Scientist: The target is phosphoinositide phospholipase C: MRSYVSFLFMQLISGYQLPPSNLSRTNKADPLVQIEIHGVPEDQVKQQTCVIKSNALCPRWNETFTFNVQVPELALVRFAVEDQISLAANEFLGQYTLPLLCMNKGYRHVPLFSKLGDRLDPASLFVYIWYY

The starting nanobody, numbered sequentially, is: QVQLQESGGGLVQAGGSLRLSCAASGRTFNIGTMGWFRQAPGKEREFVAAIQLSDGSTYDADSVKGRFAISRDNAKNTVYLQMNSLKPEDTAVYYCAATRGRYTNLQEEYADYWGQGTQVTVSS

This is the structural model for those sequences.
Amino acid sequence: MRSYVSFLFMQLISGYQLPPSNLSRTNKADPLVQIEIHGVPEDQVKQQTCVIKSNALCPRWNETFTFNVQVPELALVRFAVEDQISLAANEFLGQYTLPLLCMNKGYRHVPLFSKLGDRLDPASLFVYIWYY
Amino acid sequence: QVQLQESGGGLVQAGGSLRLSCAASGRTFNIGTMGWFRQAPGKEREFVAAIQLSDGSTYDADSVKGRFAISRDNAKNTVYLQMNSLKPEDTAVYYCAATRGRYTNLQEEYADYWGQGTQVTVSS
């Protein structure tokens, strides 16, 4: 039996200088952001933004997401930024994963990392985060 | 919500043709991209083809490029998969899938709606 169910509110506002997927597509990527909750089976969910066409420099999604989280103590939140190559294929651009309860509330910059854990400075996301 | 209903599956000889249909019902204004996946026995479900309803753009998997063509009716309620030059390896259950609203990413884990599937069998 769970002690609490947490409500996570997130606004995915924009990106900044997202990493290139290849040299021919620098600053012309079609970025989207996938927001994933990892944790107990009831909490595992994925949501995504729409795709912004041809703008890796400062894409603006301004989309709101809500999640009900049964066991927040075990929950990880993953931001995965991808370039839409086709309707059924995306290319990884960068990610950031952290425990839900370690997220700072309010407007936040989210750093992006490679699959190998290298910081992709200055690539980042700008978000608004709230939970209780 | 949105319900998807496939039709047009069946048995066909190698080299033959078949046309699958996927009719969407319910809140059909709430569909962004529609498409097809298939699953052969003992294999993972794989992408086949997709169409974005807002602009009509399409994408075909390499394994079917040049042989299959996805299209839609003008009302955007039904999509079709024209399958030509069929091979025995095209034998599978074909599933219609779709995303909500303005979302265009029709990867398996992001599809919001699924049909029940229709069997296509290609005999040699």

Colleague: All structures and outcomes here are predictions, not measurements, and real binding may differ.

Scientist: Is mutating the binder's glycine 32 to valine and tyrosine 103 to isoleucine harmful or helpful?

Colleague: Harmful, the prediction suggests. In CDR3, Tyr103 lies against the target's Gln48, Thr49 and Cys50 and hydrogen-bonds to Glu63, while Gly32 in CDR1 has no lasting contact. The variant cannot be placed reliably, and neither mutation can be singled out.

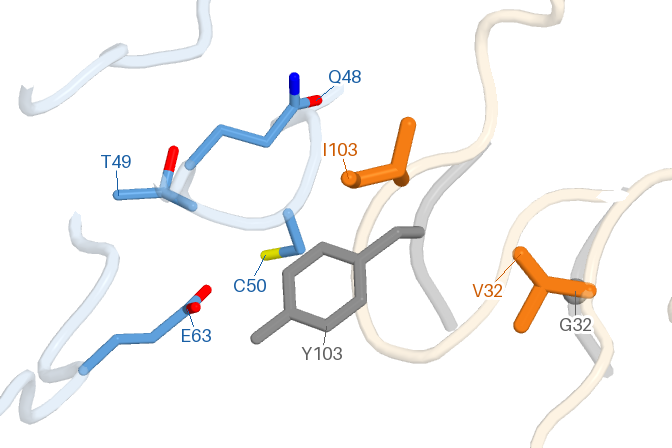
Tyrosine 103 to isoleucine and glycine 32 to valine, with old side chains gray, new ones orange, and target Gln48, Thr49, Cys50 and Glu63 blue. These views use one predicted model apiece and draw its polar contacts as dashes; the text follows the consensus of the predictions, so the two can differ.

Scientist: With glutamine 52 to serine, does the binder hold on as well?

Colleague: About as well, as modelled. Either CDR2 side chain rests against target Leu87, so glutamine's length seems dispensable here. The parent sequence stays.

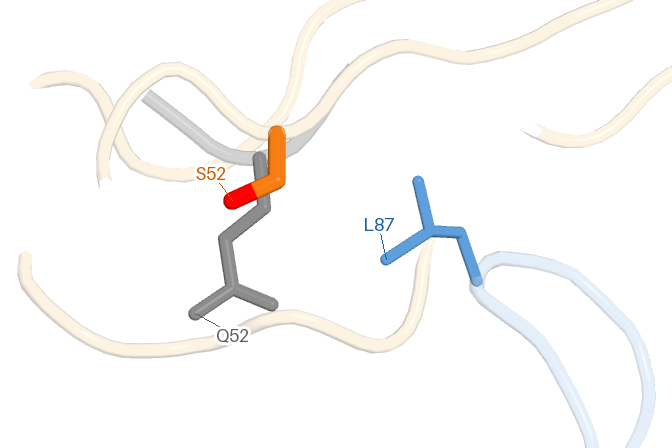
Glutamine 52 to serine, beside target Leu87.

Scientist: What happens to binding with phenylalanine 29 to serine, tyrosine 103 to isoleucine and glutamine 107 to methionine?

Colleague: It is predicted to fall. Binder Gln107 touches target Ala88 and hydrogen-bonds to Asn90 through an amide that methionine lacks. Phe29 in CDR1 has no stable contact. With Tyr103 also replaced and no trustworthy structure, the cause stays open.

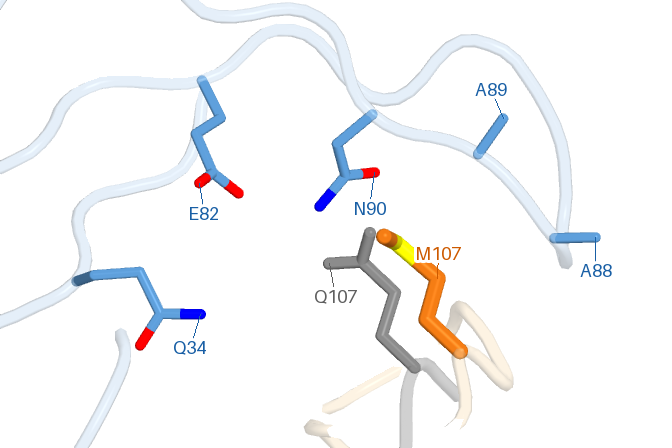
Glutamine 107 to methionine, near target Ala88, Ala89 and Asn90.

Scientist: Do threonine 33 to isoleucine and serine 57 to arginine push affinity up or down?

Colleague: Down, by prediction. These CDR1 and CDR2 residues only graze target Leu87. Larger replacements might crowd it, but the variant's placement is too uncertain to tell.

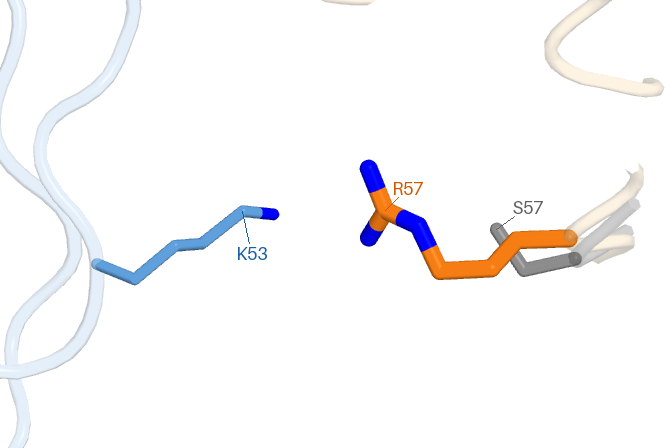
Serine 57 to arginine, near target Lys53.

Scientist: Does asparagine 105 to tryptophan help or hurt?

Colleague: It hurts predicted binding. Asn105 in CDR3 nestles against target Leu32 and Gln48, hydrogen-bonding to Gln48 and Asn90. No convincing complex emerges with tryptophan, whose ring is probably too bulky for this largely polar spot.

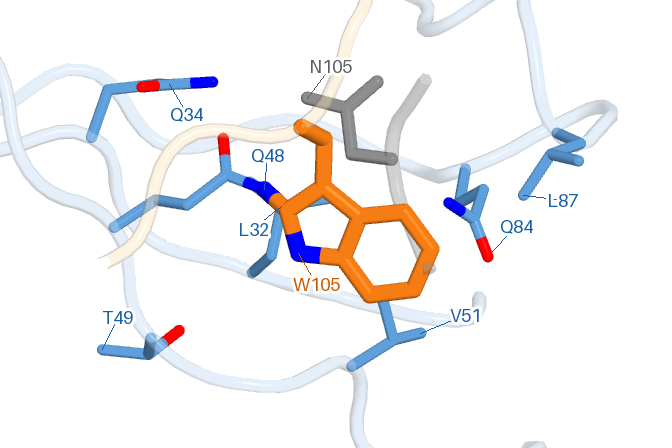
Asparagine 105 to tryptophan, among target Leu32, Gln48 and Gln84.

Scientist: Is aspartate 112 to asparagine harmful or helpful?

Colleague: Apparently harmful in the model, which finds no dependable arrangement. Asp112 in CDR3 has no consistent target partner, so contacts don't explain this.

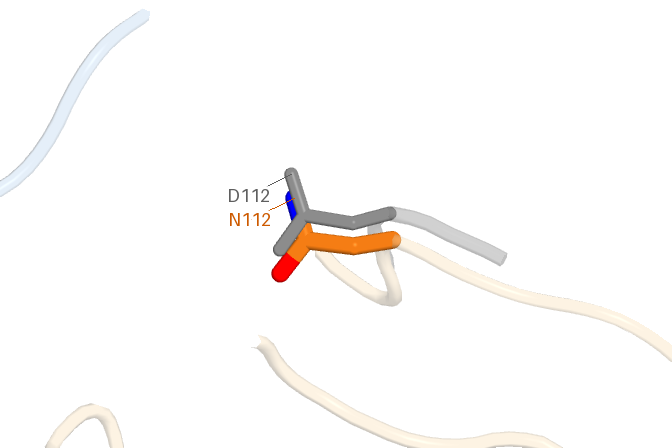
Aspartate 112 to asparagine, with no target residue close enough to show.

Scientist: Does the glutamate 109 to aspartate variant hold on as well as before?

Colleague: Yes, and it is expected to hold better. Glu109 in CDR3 hardly reaches target Lys46, whereas aspartate settles against it and forms a salt bridge. The shorter side chain seems to position the same charge better. This becomes the parent sequence.

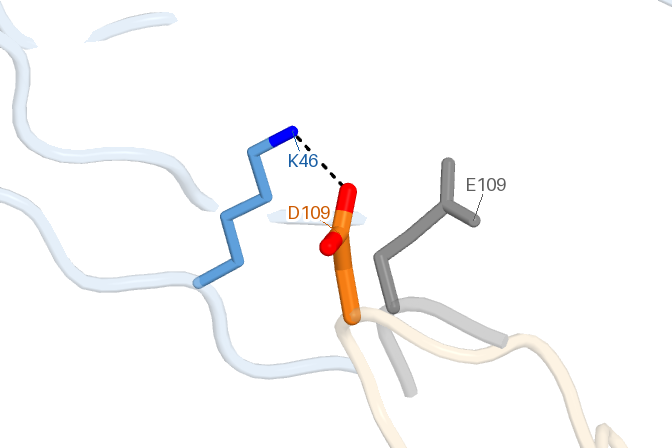
Glutamate 109 to aspartate, beside target Lys46.

Scientist: What happens with arginine 102 to lysine, tyrosine 103 to isoleucine and asparagine 105 to threonine?

Colleague: Predicted binding rises, and all three enter the parent sequence. Where binder Arg102 leans on target Cys50, lysine meets Thr49 and forms a salt bridge with Glu63. Binder Ile103 retains only target Gln48. Binder Thr105 leaves target Leu32 and Gln48, fits against Ala88, Ala89 and Asn90, and hydrogen-bonds to Gln84 and Asn90. Its hydroxyl and methyl plausibly suit that mix of amides and alanines.

Nearby, binder Tyr110 gains hydrogen bonds to target Glu82 and Asn90, while binder Gln107 loses its own. No mutation earns sole credit, but Ile103, present in two unfavorable steps, is evidently tolerated here.

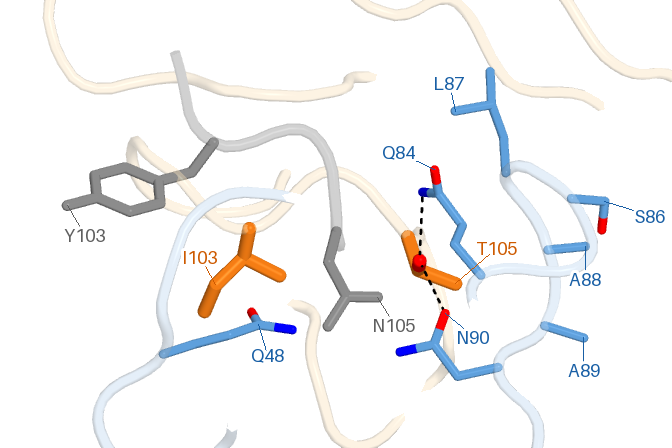
Asparagine 105 to threonine and tyrosine 103 to isoleucine, with target Gln48, Gln84 and Ser86 through Asn90.

Scientist: Which way do tyrosine 59 to valine and leucine 106 to histidine push affinity?

Colleague: Sharply down, in the prediction. Tyr59 in CDR2 covers the target's Ser86, Leu87 and Ala88, and Leu106 in CDR3 shares a backbone hydrogen bond with that Leu87. Valine may cover too little, or histidine may disturb the pairing, but there is no reliable structure to check.

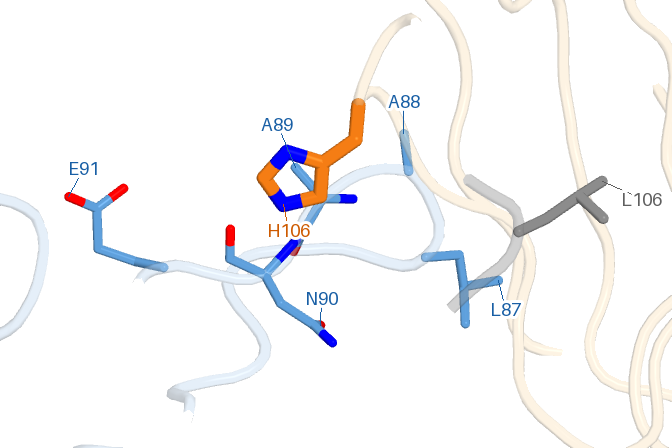
Leucine 106 to histidine, overlaid on the parent's pose near target Leu87 through Glu91.

Scientist: Does tyrosine 59 to methionine help or hurt?

Colleague: It is computed to hurt. Methionine touches the same three target residues, so a flat ring perhaps fits this loop better than a flexible chain. Binder Tyr110 also loses its hydrogen bond to target Asn90.

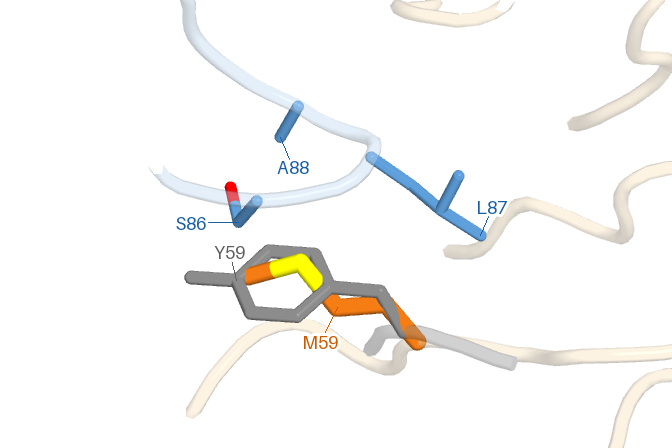
Tyrosine 59 to methionine, against target Ser86, Leu87 and Ala88.

Scientist: Is combining threonine 104 to aspartate, leucine 106 to glycine and tyrosine 110 to leucine harmful or helpful?

Colleague: Very harmful, as predicted. All three parent residues hydrogen-bond to the target: Thr104 to Gln84, Leu106 to Leu87, and Tyr110 to Gln34, Glu82 and Asn90. Added charge, a looser backbone or the lost hydroxyl could contribute, though the variant's position is unresolved.

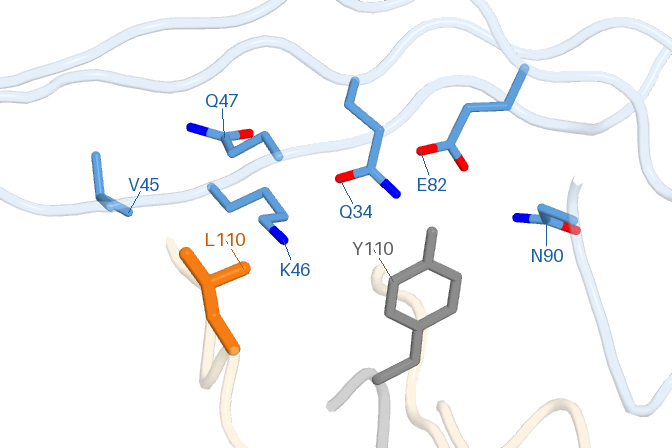
Tyrosine 110 to leucine, overlaid on the parent's pose near target Gln34, Glu82 and Asn90.

Scientist: With glutamine 52 to tryptophan, isoleucine 103 to asparagine and glutamine 107 to leucine, does it hold on as well?

Colleague: No, the modelled hold weakens. Binder positions 52 and 103 still touch target Leu87 and Gln48 respectively, but position 107 goes from resting on target Ala89 to skimming that loop. Binder Tyr110 also loses its three hydrogen bonds. This step cannot separate those effects.

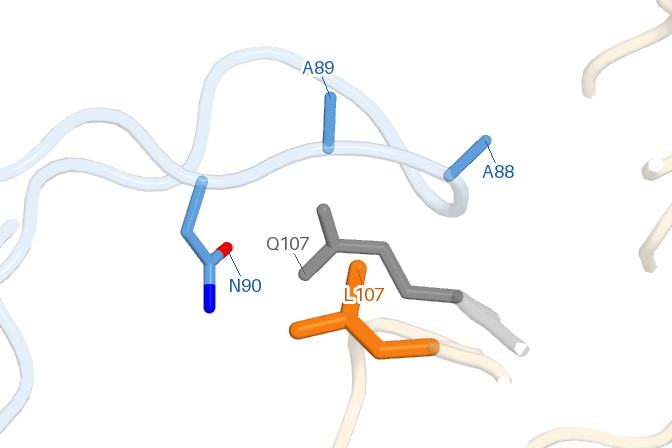
Glutamine 107 to leucine, near target Ala88, Ala89 and Asn90.

Scientist: What happens to binding with leucine 53 to tryptophan and tyrosine 110 to asparagine?

Colleague: It is expected to rise, and both join the parent sequence. The contacts offer no explanation: position 53 in CDR2 has no persistent partner before or after, and Asn110 gives up tyrosine's hydrogen bonds. Those bonds appear dispensable.

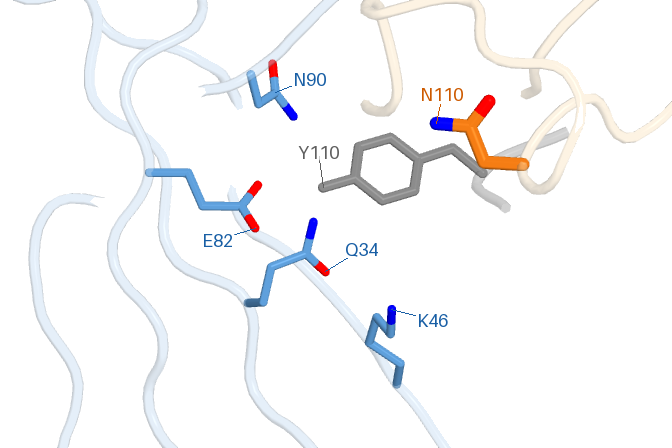
Tyrosine 110 to asparagine, with target Gln34, Lys46, Glu82 and Asn90.

Scientist: In your view, do threonine 33 to valine, isoleucine 51 to leucine and glutamine 52 to serine move affinity up or down?

Colleague: Down, according to the model. Before and after, binder positions 33 and 51 brush target Leu87 while 52 sits against it, so these contacts leave the drop unexplained.

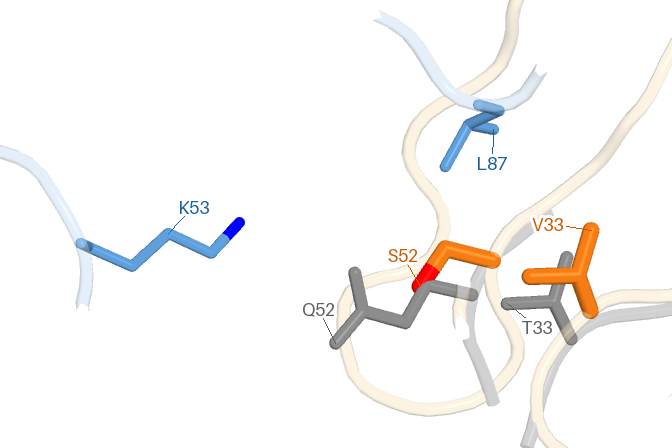
Glutamine 52 to serine and threonine 33 to valine, near target Lys53 and Leu87.

Scientist: Does leucine 106 to isoleucine help or hurt?

Colleague: Neither, by prediction. The hydrogen bond to target Leu87 survives, presumably because it joins backbones and the side chains are similar. The parent sequence keeps leucine.

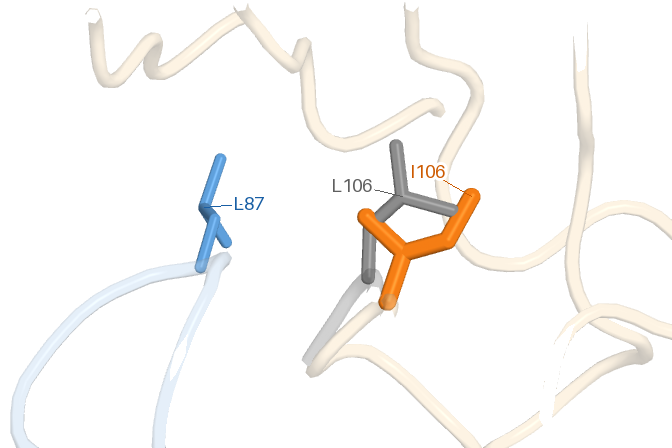
Leucine 106 to isoleucine, beside target Leu87.

Scientist: Is threonine 33 to valine alone harmful or helpful?

Colleague: Harmful to computed binding, so it may account for the earlier triple's decline. Both residues only skim target Leu87. Valine has threonine's shape without its hydroxyl, which isoleucine also lacks, so that group may matter, though no target contact shows why.

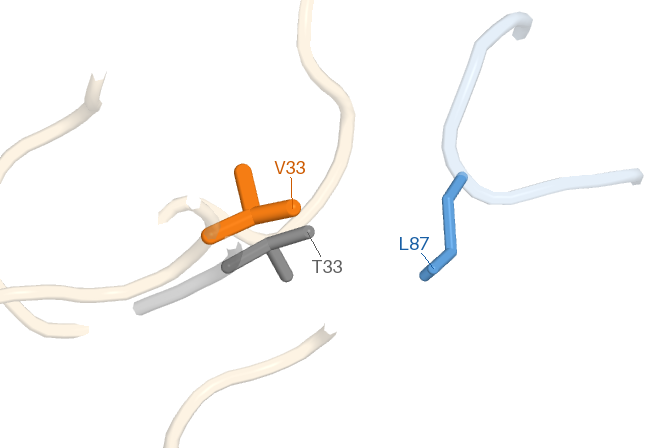
Threonine 33 to valine, near target Leu87.

Scientist: What happens with threonine 104 to leucine and threonine 105 to leucine?

Colleague: Predicted binding falls steeply, leaving no credible complex. Both threonines hydrogen-bond to target Gln84, and Thr105 also to target Asn90. Leucines probably add too much bulk while removing useful hydroxyls, although their separate effects are unknown.

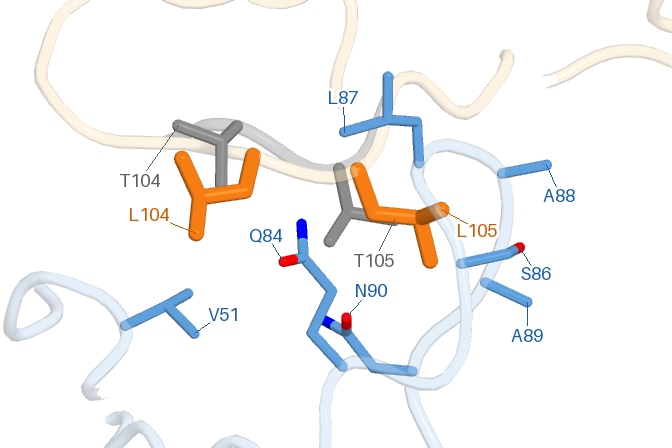
Threonine 104 to leucine and threonine 105 to leucine, overlaid on the parent's pose near target Gln84, Leu87 and Asn90.

Scientist: Which design comes out best?

Colleague: The one carrying Trp53, Lys102, Ile103, Thr105, Asp109 and Asn110, predicted to be far better than the start, with a confidently modelled interface: QVQLQESGGGLVQAGGSLRLSCAASGRTFNIGTMGWFRQAPGKEREFVAAIQWSDGSTYDADSVKGRFAISRDNAKNTVYLQMNSLKPEDTAVYYCAATRGKITTLQEDNADYWGQGTQVTVSS

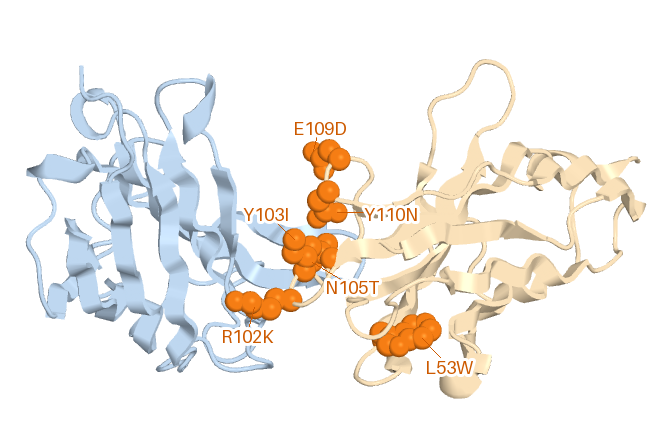
The final complex, with the target pale blue, the binder pale orange and mutated side chains as orange spheres.

Scientist: What does this target want from a binder?

Colleague: The predictions favor covering its Ser86 to Ala88 loop with binder Phe47, Ala50, Gln52 and Tyr59, preferably keeping that tyrosine ring. In CDR3, they favor small polar residues at 104 and 105 for target Gln84 and Asn90, and leucine or isoleucine at 106, pairing backbones with target Leu87. A positive charge at 102 meets target Glu63, Ile103 rests on target Gln48, and binder Asp55 forms a salt bridge with target Lys53.

They also favor keeping the binder's Thr33, Asp112, the Trp53 and Asn110 pair, and Asp109, although its salt bridge is absent from the final interface. They disfavor bulky hydrophobic residues in the 104 and 105 pair, methionine at 59 and valine at 33.